The target is a histidyl-tRNA synthetase from Crocinitomicaceae, possibly a single domain of it: MAKYRTLSITELESFEKEFISFLVINGIEADNWEEIKKNEPIKANKIIEQFSAVVFESIFRKNMFIDFISAKTIKCFQFLADSVQLIGLDAEEGSEVDFMKANSIRECIIQNEAHLKVYQSNKKYIKSREEEMYNMVQSGANLSKGELFKQIALLL

We start from a 76-residue minibinder: GSDASIADLAPFLKKVFGSIIEDADDEDKEQLERIKKYAEENPGDSDLVLIFLVYVLYYFPGDNKEELEELMERIA

Every structure and outcome we discuss comes from computation, with no laboratory measurement behind it.

The binder's third helix lies across a helical face of the target. Its Leu48, Ile51, Phe52, Val54, Tyr55 and Tyr59 cover a patch that includes the target's Glu18, Ser21, Phe22, Ile25 and Val54. Binder Tyr55 also hydrogen-bonds to target Asn26, and binder Tyr58 to target Lys3 and Glu57. From the second helix, Gln31, Arg34 and Ile35 gather around target Ile25. Binder Asp47 and Glu69 form salt bridges with target Lys62 and Arg61, respectively. All edits are to the binder, and each round builds on the running best.

Do Arg34 to Asp, Ile51 to Gln and Met72 to Glu improve, impair or maintain binding? They are predicted to impair it greatly. The variant finds no reliable placement. Arg34 donated a hydrogen bond to the backbone of target Ile25, which aspartate cannot normally do. Ile51 lay against target Glu18, and Met72 grazed target Arg61. Making both hydrophobic residues polar may add to the cost.

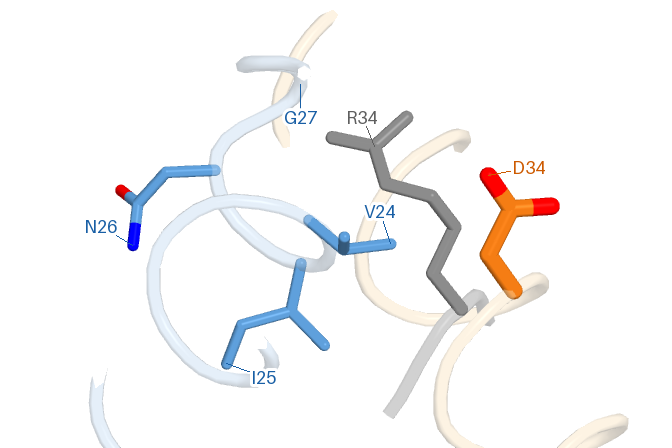
Arg34 to Asp, laid onto the earlier pose near target Val24 to Gly27, with the old side chain gray, the new one orange and target residues blue. Dashes in these pictures mark polar contacts in a single prediction; the discussion ignores those that don't recur across predictions.

What would you expect from Gln31 to Tyr, Arg34 to Tyr and Ala76 to Val? Expect much weaker binding, probably. The tyrosines both rest on target Ile25, and Val76 meets target Lys62, but the hydrogen bonds from positions 31 and 34 to target Ile25 and Asn26 are gone. Binder Phe52 also leaves target Phe22. Ring contacts seem a poor trade for polar ones at this edge.

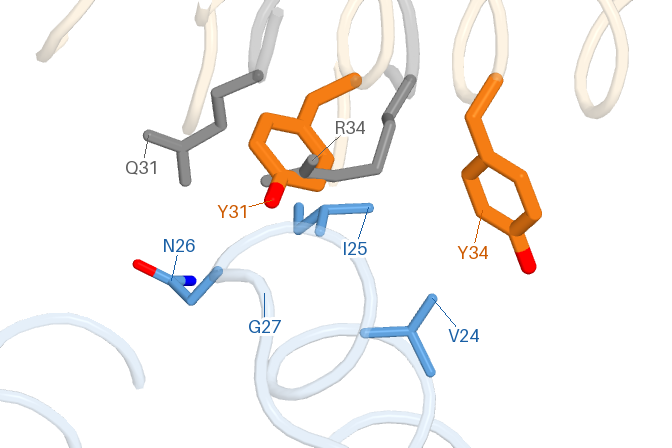
Gln31 to Tyr and Arg34 to Tyr beside target Val24, Ile25, Asn26 and Gly27.

Would a variant with Leu50 to Lys, Phe52 to Tyr and Ala76 to Met be preferred? No, the running best is predicted to bind far better. No dependable pose emerges. Leu50 sat against target Ser58 and Lys62, where a lysine would face its own charge. Phe52 covered target Ser21, Phe22 and Ile25, where an added hydroxyl may be hard to bury. Ala76 made only glancing contact.

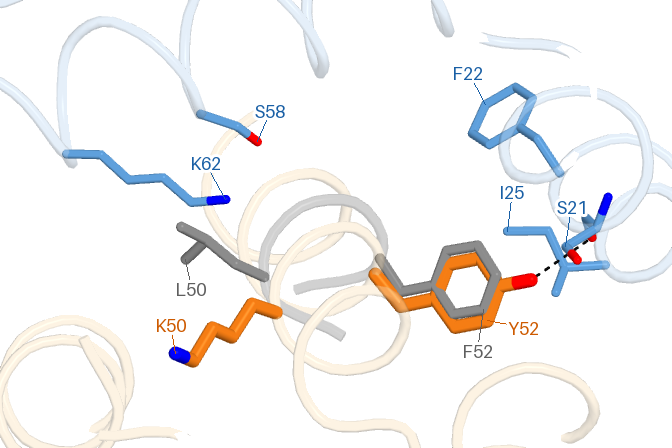
Phe52 to Tyr and Leu50 to Lys, with target Ser21, Phe22, Ile25, Ser58 and Lys62.

How do you estimate that Leu48 to Asn and Tyr55 to Phe affect binding? They likely impair it severely. The binder shifts, and neither new residue holds a lasting contact. Leu48 had covered target Glu18 and Ser21, while Tyr55 combined hydrophobic contact with a hydrogen bond to target Asn26. The bonds to target Ile25's backbone and the salt bridge to target Lys62 go too. We cannot separate the lost leucine from the lost hydroxyl.

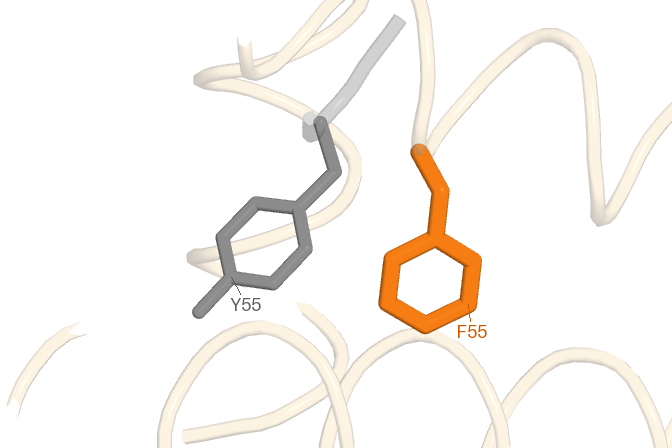
Tyr55 to Phe, with the old binder laid onto the new pose and no target residue near enough to draw.

What should happen with Arg34 to His, Asp47 to Ala and Tyr58 to Leu? Expect far weaker binding. The binder docks differently, with Leu58 on target Leu148, Ala47 brushing target Ala114, and His34 without a stable partner. The original residues made polar links to target Ile25, Lys62, Lys3 and Glu57. Such directional links plausibly help to specify the site.

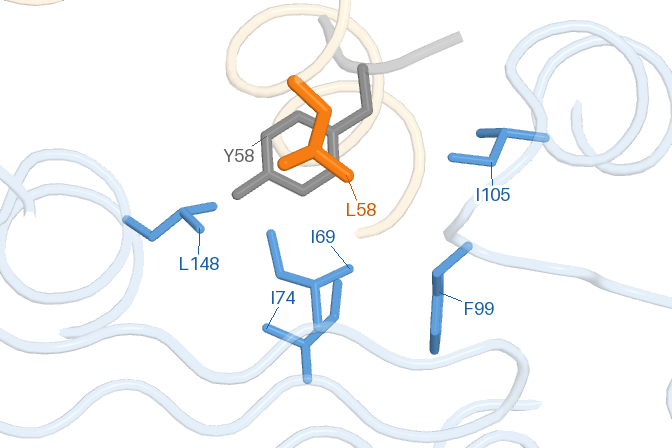
Tyr58 to Leu, with the old binder laid onto the new pose, near target Ile69, Ile74, Phe99, Ile105 and Leu148.

Would you choose Asp47 to Lys and Leu57 to Val over the running best? The prediction says no, by a wide margin. The complex has no well-defined arrangement. Reversing the charge at 47 replaces attraction to target Lys62 with likely repulsion. Leu57 only skimmed target Arg61, though valine is also less comfortable in a helix.

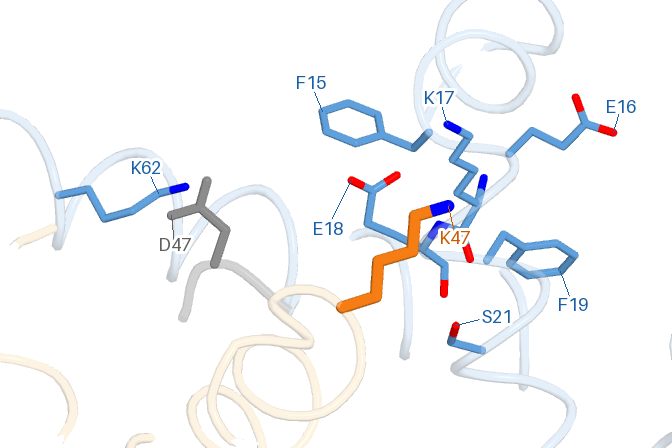
Asp47 to Lys, laid onto the earlier pose near target Lys17, Glu18, Ser21 and Lys62.

Will Phe52 to Glu and Tyr59 to Leu help, hurt or change nothing? They likely hurt binding badly. The binder cannot be placed with confidence. Glutamate would bring a charge onto the greasy surface of target Phe22 and Ile25, and leucine offers less reach than the tyrosine that lay on target Gln50 and Val54.

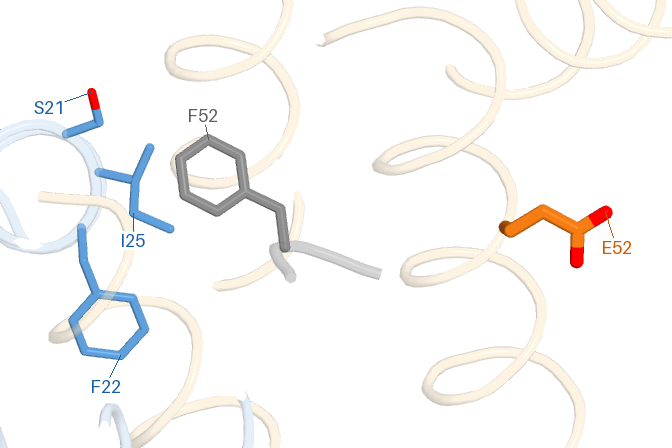
Phe52 to Glu, laid onto the earlier pose beside target Ser21, Phe22 and Ile25.

What do you expect of Leu48 to Ile, Glu69 to Asp and Ala76 to Ser? Probably much weaker binding. Mild as these edits look, no convincing pose results. Isoleucine branches nearer the backbone and may fit target Glu18 and Ser21 less well, while aspartate may fall short of target Arg61. Serine replaces a marginal contact at the chain's end. The old contacts hardly explain so large a drop.

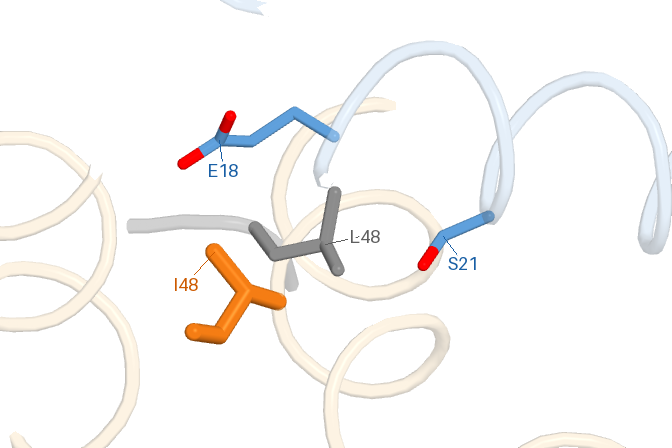
Leu48 to Ile beside target Glu18 and Ser21.

Is a design with Ser5 to Ala, Phe52 to Ile and Pro61 to Gly preferable? No, its predicted binding is far poorer. Positions 5 and 61 stay clear of the target. Ile52 merely grazes target Ile25, where the ring had spanned target Ser21, Phe22 and Ile25. Binder Tyr38 gains a hydrogen bond to target Ser21, but binder Leu48 and Tyr59 lose contacts. The missing ring is the natural suspect, although glycine could also loosen its loop.

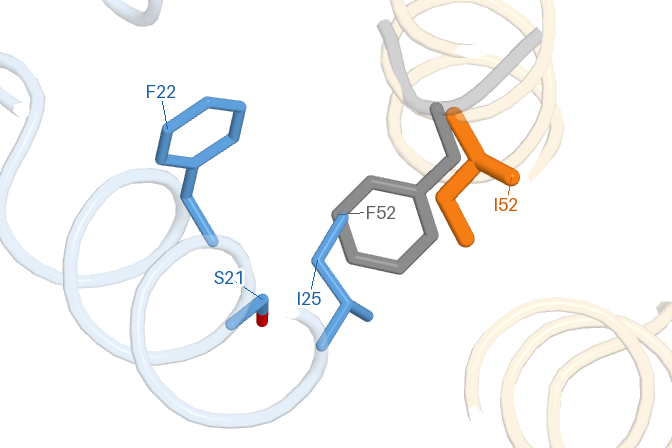
Phe52 to Ile with target Ser21, Phe22 and Ile25.

Which way do Asp47 to Glu, Phe52 to Trp and Tyr55 to Lys move binding? Sharply down, by prediction. No settled pose is found. Glutamate keeps the charge that paired with target Lys62 but changes its reach. Tryptophan may be too bulky for the place of Phe52, and lysine swaps a ring for a charge over target Phe22, Ile25 and Val54.

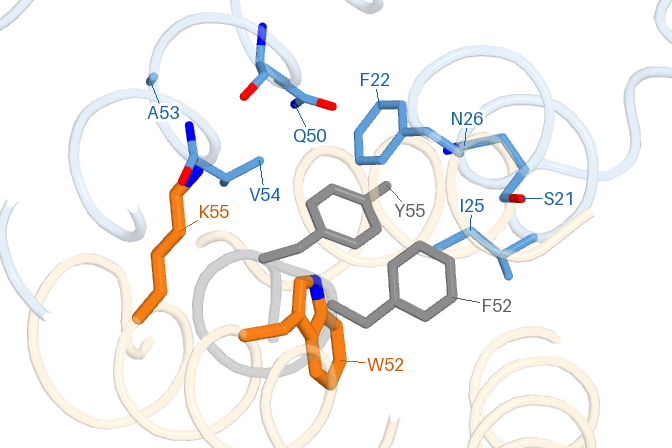
Tyr55 to Lys and Phe52 to Trp, laid onto the earlier pose near target Phe22, Ile25, Asn26 and Val54.

What would you anticipate from Asn42 to His and Ala76 to Leu? Expect stronger binding, probably. Position 42 remains away from the target, but Leu76 rests against target Arg61 and Lys62, which alanine hardly reached. The long carbon stems of those residues can suit a hydrophobic neighbor. Binder Tyr58 gains a hydrogen bond to target Arg61, and both it and Tyr59 now meet target Met1. Leucine is the likelier contributor, though it is not tested alone. We carry both edits forward.

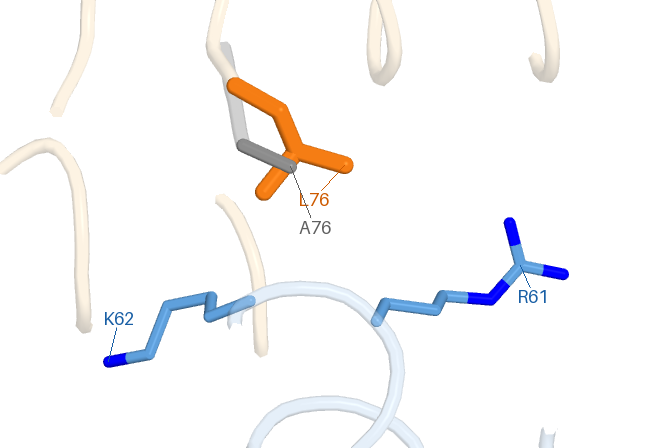
Ala76 to Leu beside target Arg61 and Lys62.

Would Gln31 to Ser, Tyr58 to Ile and Tyr59 to Trp beat this new running best? No, they are predicted to bind much more weakly. Ser31 keeps the hydrogen bond to target Asn26 and adds one to target Ile25's backbone. Ile58, however, moves onto target Ala53 and Val54 and cannot hydrogen-bond to target Glu57 and Arg61. Trp59 retains only target Gln50, and both positions leave target Met1. Losing the tyrosines seems the main cost.

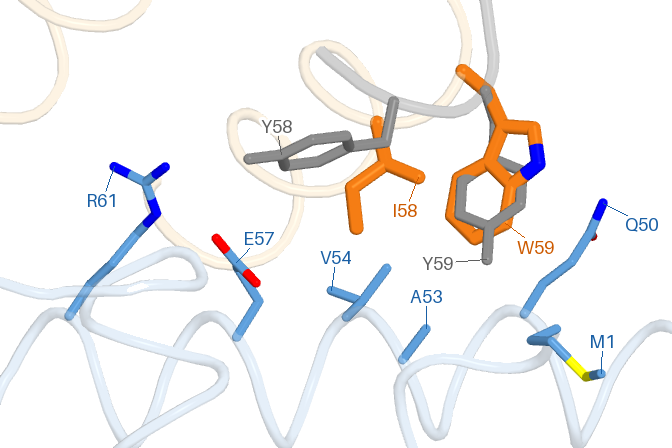
Tyr58 to Ile and Tyr59 to Trp among target Met1, Gln50, Ala53, Val54, Glu57 and Arg61.

Do Tyr38 to Glu, Leu57 to Arg and Met72 to Ile strengthen, weaken or preserve binding? They likely strengthen it. Tyr38 had no consistent partner, whereas Glu38 hydrogen-bonds to target Ser21 and lies along target Val24 and Ile25. Arg57 makes no lasting contact, and Ile72 still just brushes target Arg61, so the glutamate offers the clearest explanation. Meanwhile, binder Tyr55 moves its hydrogen bond from target Asn26 to Gln50, and binder Phe52 leaves target Phe22. All three edits join the running best.

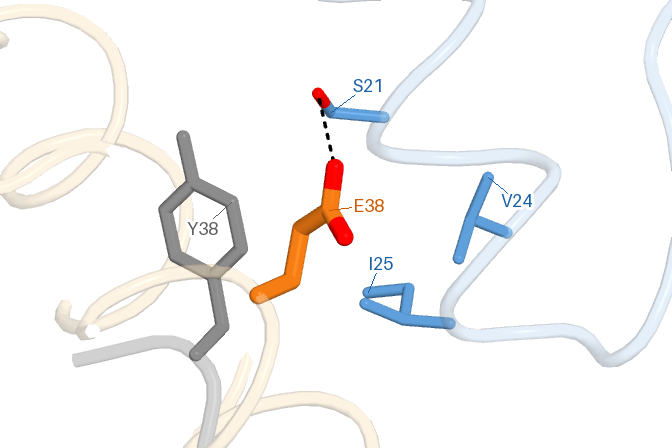
Tyr38 to Glu with target Ser21, Val24 and Ile25.

What follows from Ile35 to Gly, Ile51 to Val and Tyr59 to Ile? Expect far weaker binding. The prediction yields no trustworthy pose. Each edit shrinks a contacting side chain: Ile35 met target Ile25, Ile51 met target Glu18 and Val54, and Tyr59 met target Met1, Gln50 and Val54. Glycine may also destabilize the second helix.

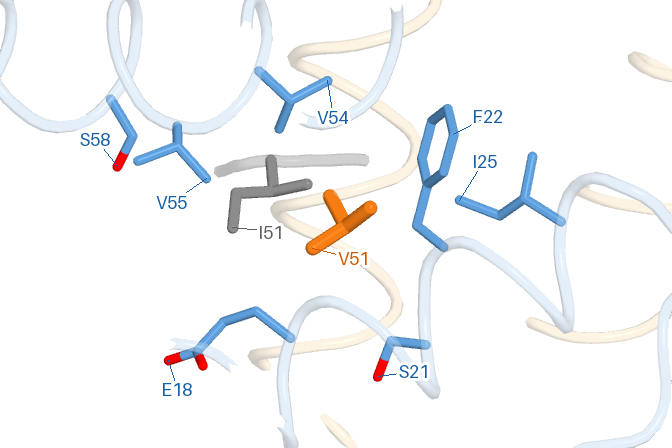
Ile51 to Val near target Glu18, Phe22, Ile25, Val54 and Ser58.

Should we prefer a variant with Val54 to Ile and Tyr55 to Asp? No, the running best is expected to bind far better. The variant's position is left uncertain. Binder Val54 sat on target Val54 and Glu57, and isoleucine adds little bulk. Aspartate is the more drastic edit, removing the ring from target Phe22, Ile25 and Val54 and leaving a charge that is probably costly to bury.

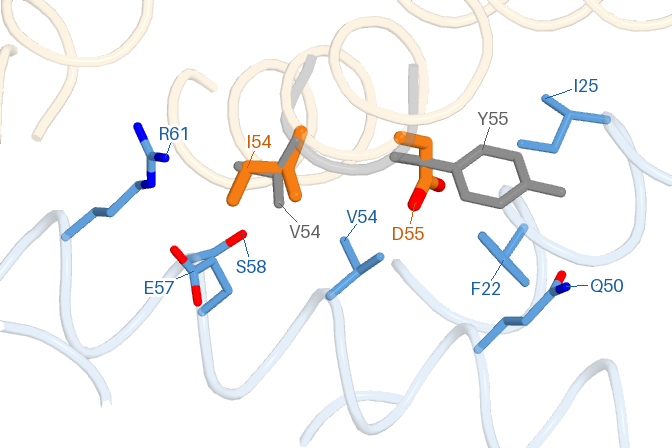
Tyr55 to Asp and Val54 to Ile, laid onto the earlier pose near target Phe22, Ile25, Gln50, Val54 and Glu57.

What is your estimate for Arg34 to Leu and Glu38 to Asp? They likely impair binding. Arg34 lay against target Ile25 and Gly27, but Leu34 only skims target Val24 and Ile25. Asp38 keeps the charge yet loses the hydrogen bond to target Ser21 and most of the close contact. Binder Tyr55's bond to target Gln50 also goes. Side-chain length appears to matter at this edge.

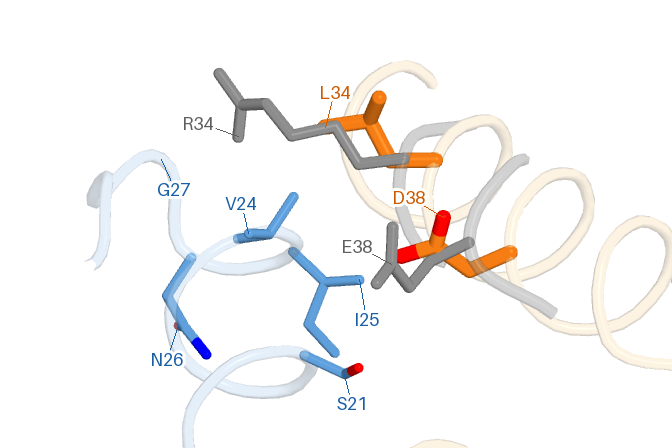
Glu38 to Asp and Arg34 to Leu beside target Ser21, Val24, Ile25, Asn26 and Gly27.

What would you expect with Phe52 to His and Glu69 to His? Much weaker binding, most likely. No credible pose appears. Histidine is smaller and more polar than the ring that covered target Ser21 and Ile25, and at 69 it removes the negative partner of target Arg61. Either change could be responsible.

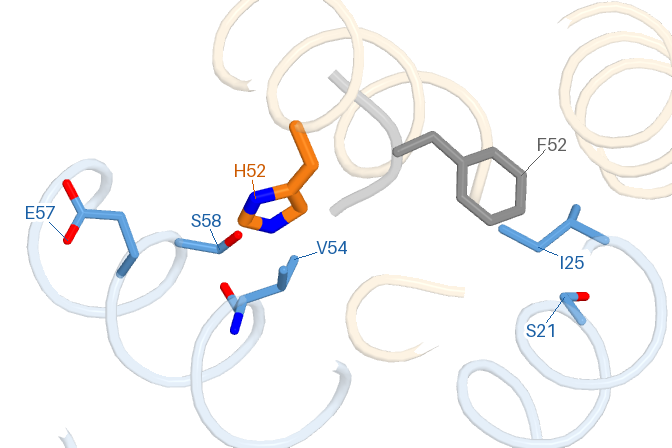
Phe52 to His, laid onto the earlier pose near target Ser21, Ile25, Val54, Glu57 and Ser58.

Would Ile51 to Val, Val54 to Ile and Tyr55 to Thr be favored? No, the running best is predicted to bind better. Ile54 extends its contacts to target Ser58 and Arg61, but Val51 loses target Glu18, and Thr55 keeps only target Phe22. Since Val51 and Ile54 allow a pose here, their earlier companions (Gly35, Ile59 and Asp55) probably had much to do with the poses lost before.

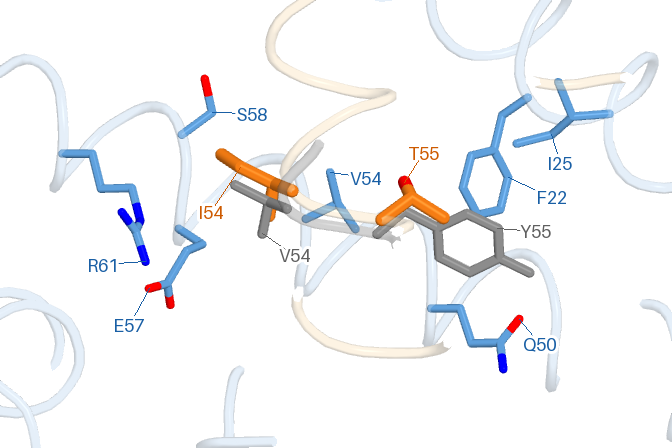
Val54 to Ile and Tyr55 to Thr among target Phe22, Ile25, Gln50, Val54, Glu57, Ser58 and Arg61.

The best design overall combines Tyr38 to Glu, Asn42 to His, Leu57 to Arg, Met72 to Ile and Ala76 to Leu. It has a confidently modelled interface and is predicted to bind better than the start: GSDASIADLAPFLKKVFGSIIEDADDEDKEQLERIKKEAEEHPGDSDLVLIFLVYVRYYFPGDNKEELEELIERIL

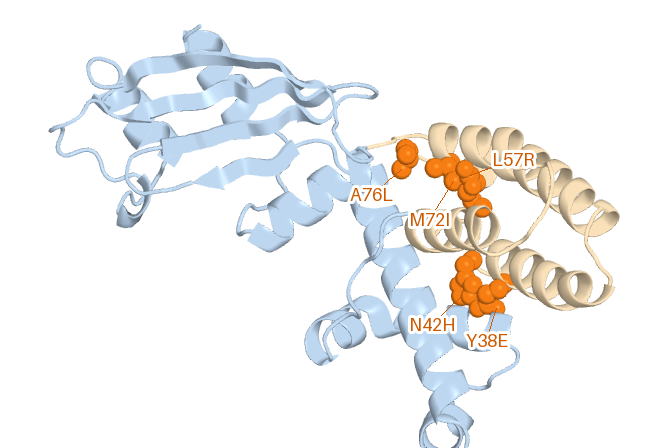
The final complex, with the target pale blue, the binder pale orange and side chains that differ from the start as orange spheres.

So what does this target want? Because edits always came in groups, the answer is an inference. The predictions favor a hydrophobic third helix, with Leu48, Leu50, Ile51, Phe52 and Val54, and with Tyr55 over the target's Phe22, Ile25 and Val54. Every variant that replaced binder Phe52 or Tyr55 fared worse. Binder Tyr58 and Tyr59 extend the surface to target Met1, with Tyr58 hydrogen-bonding to target Glu57 and Arg61.

Around target Ser21 to Gly27, the predictions favor the binder's long polar Gln31, Arg34 and Glu38 beside its hydrophobic Ile35. At target Arg61 and Lys62, they favor the binder's acidic Glu69 and Asp47, with Leu76 against the carbon stems. They argue against putting charge in the hydrophobic center, facing target Lys62 with a positive residue, giving up the aromatic rings, or shortening the side chains that reach the edges.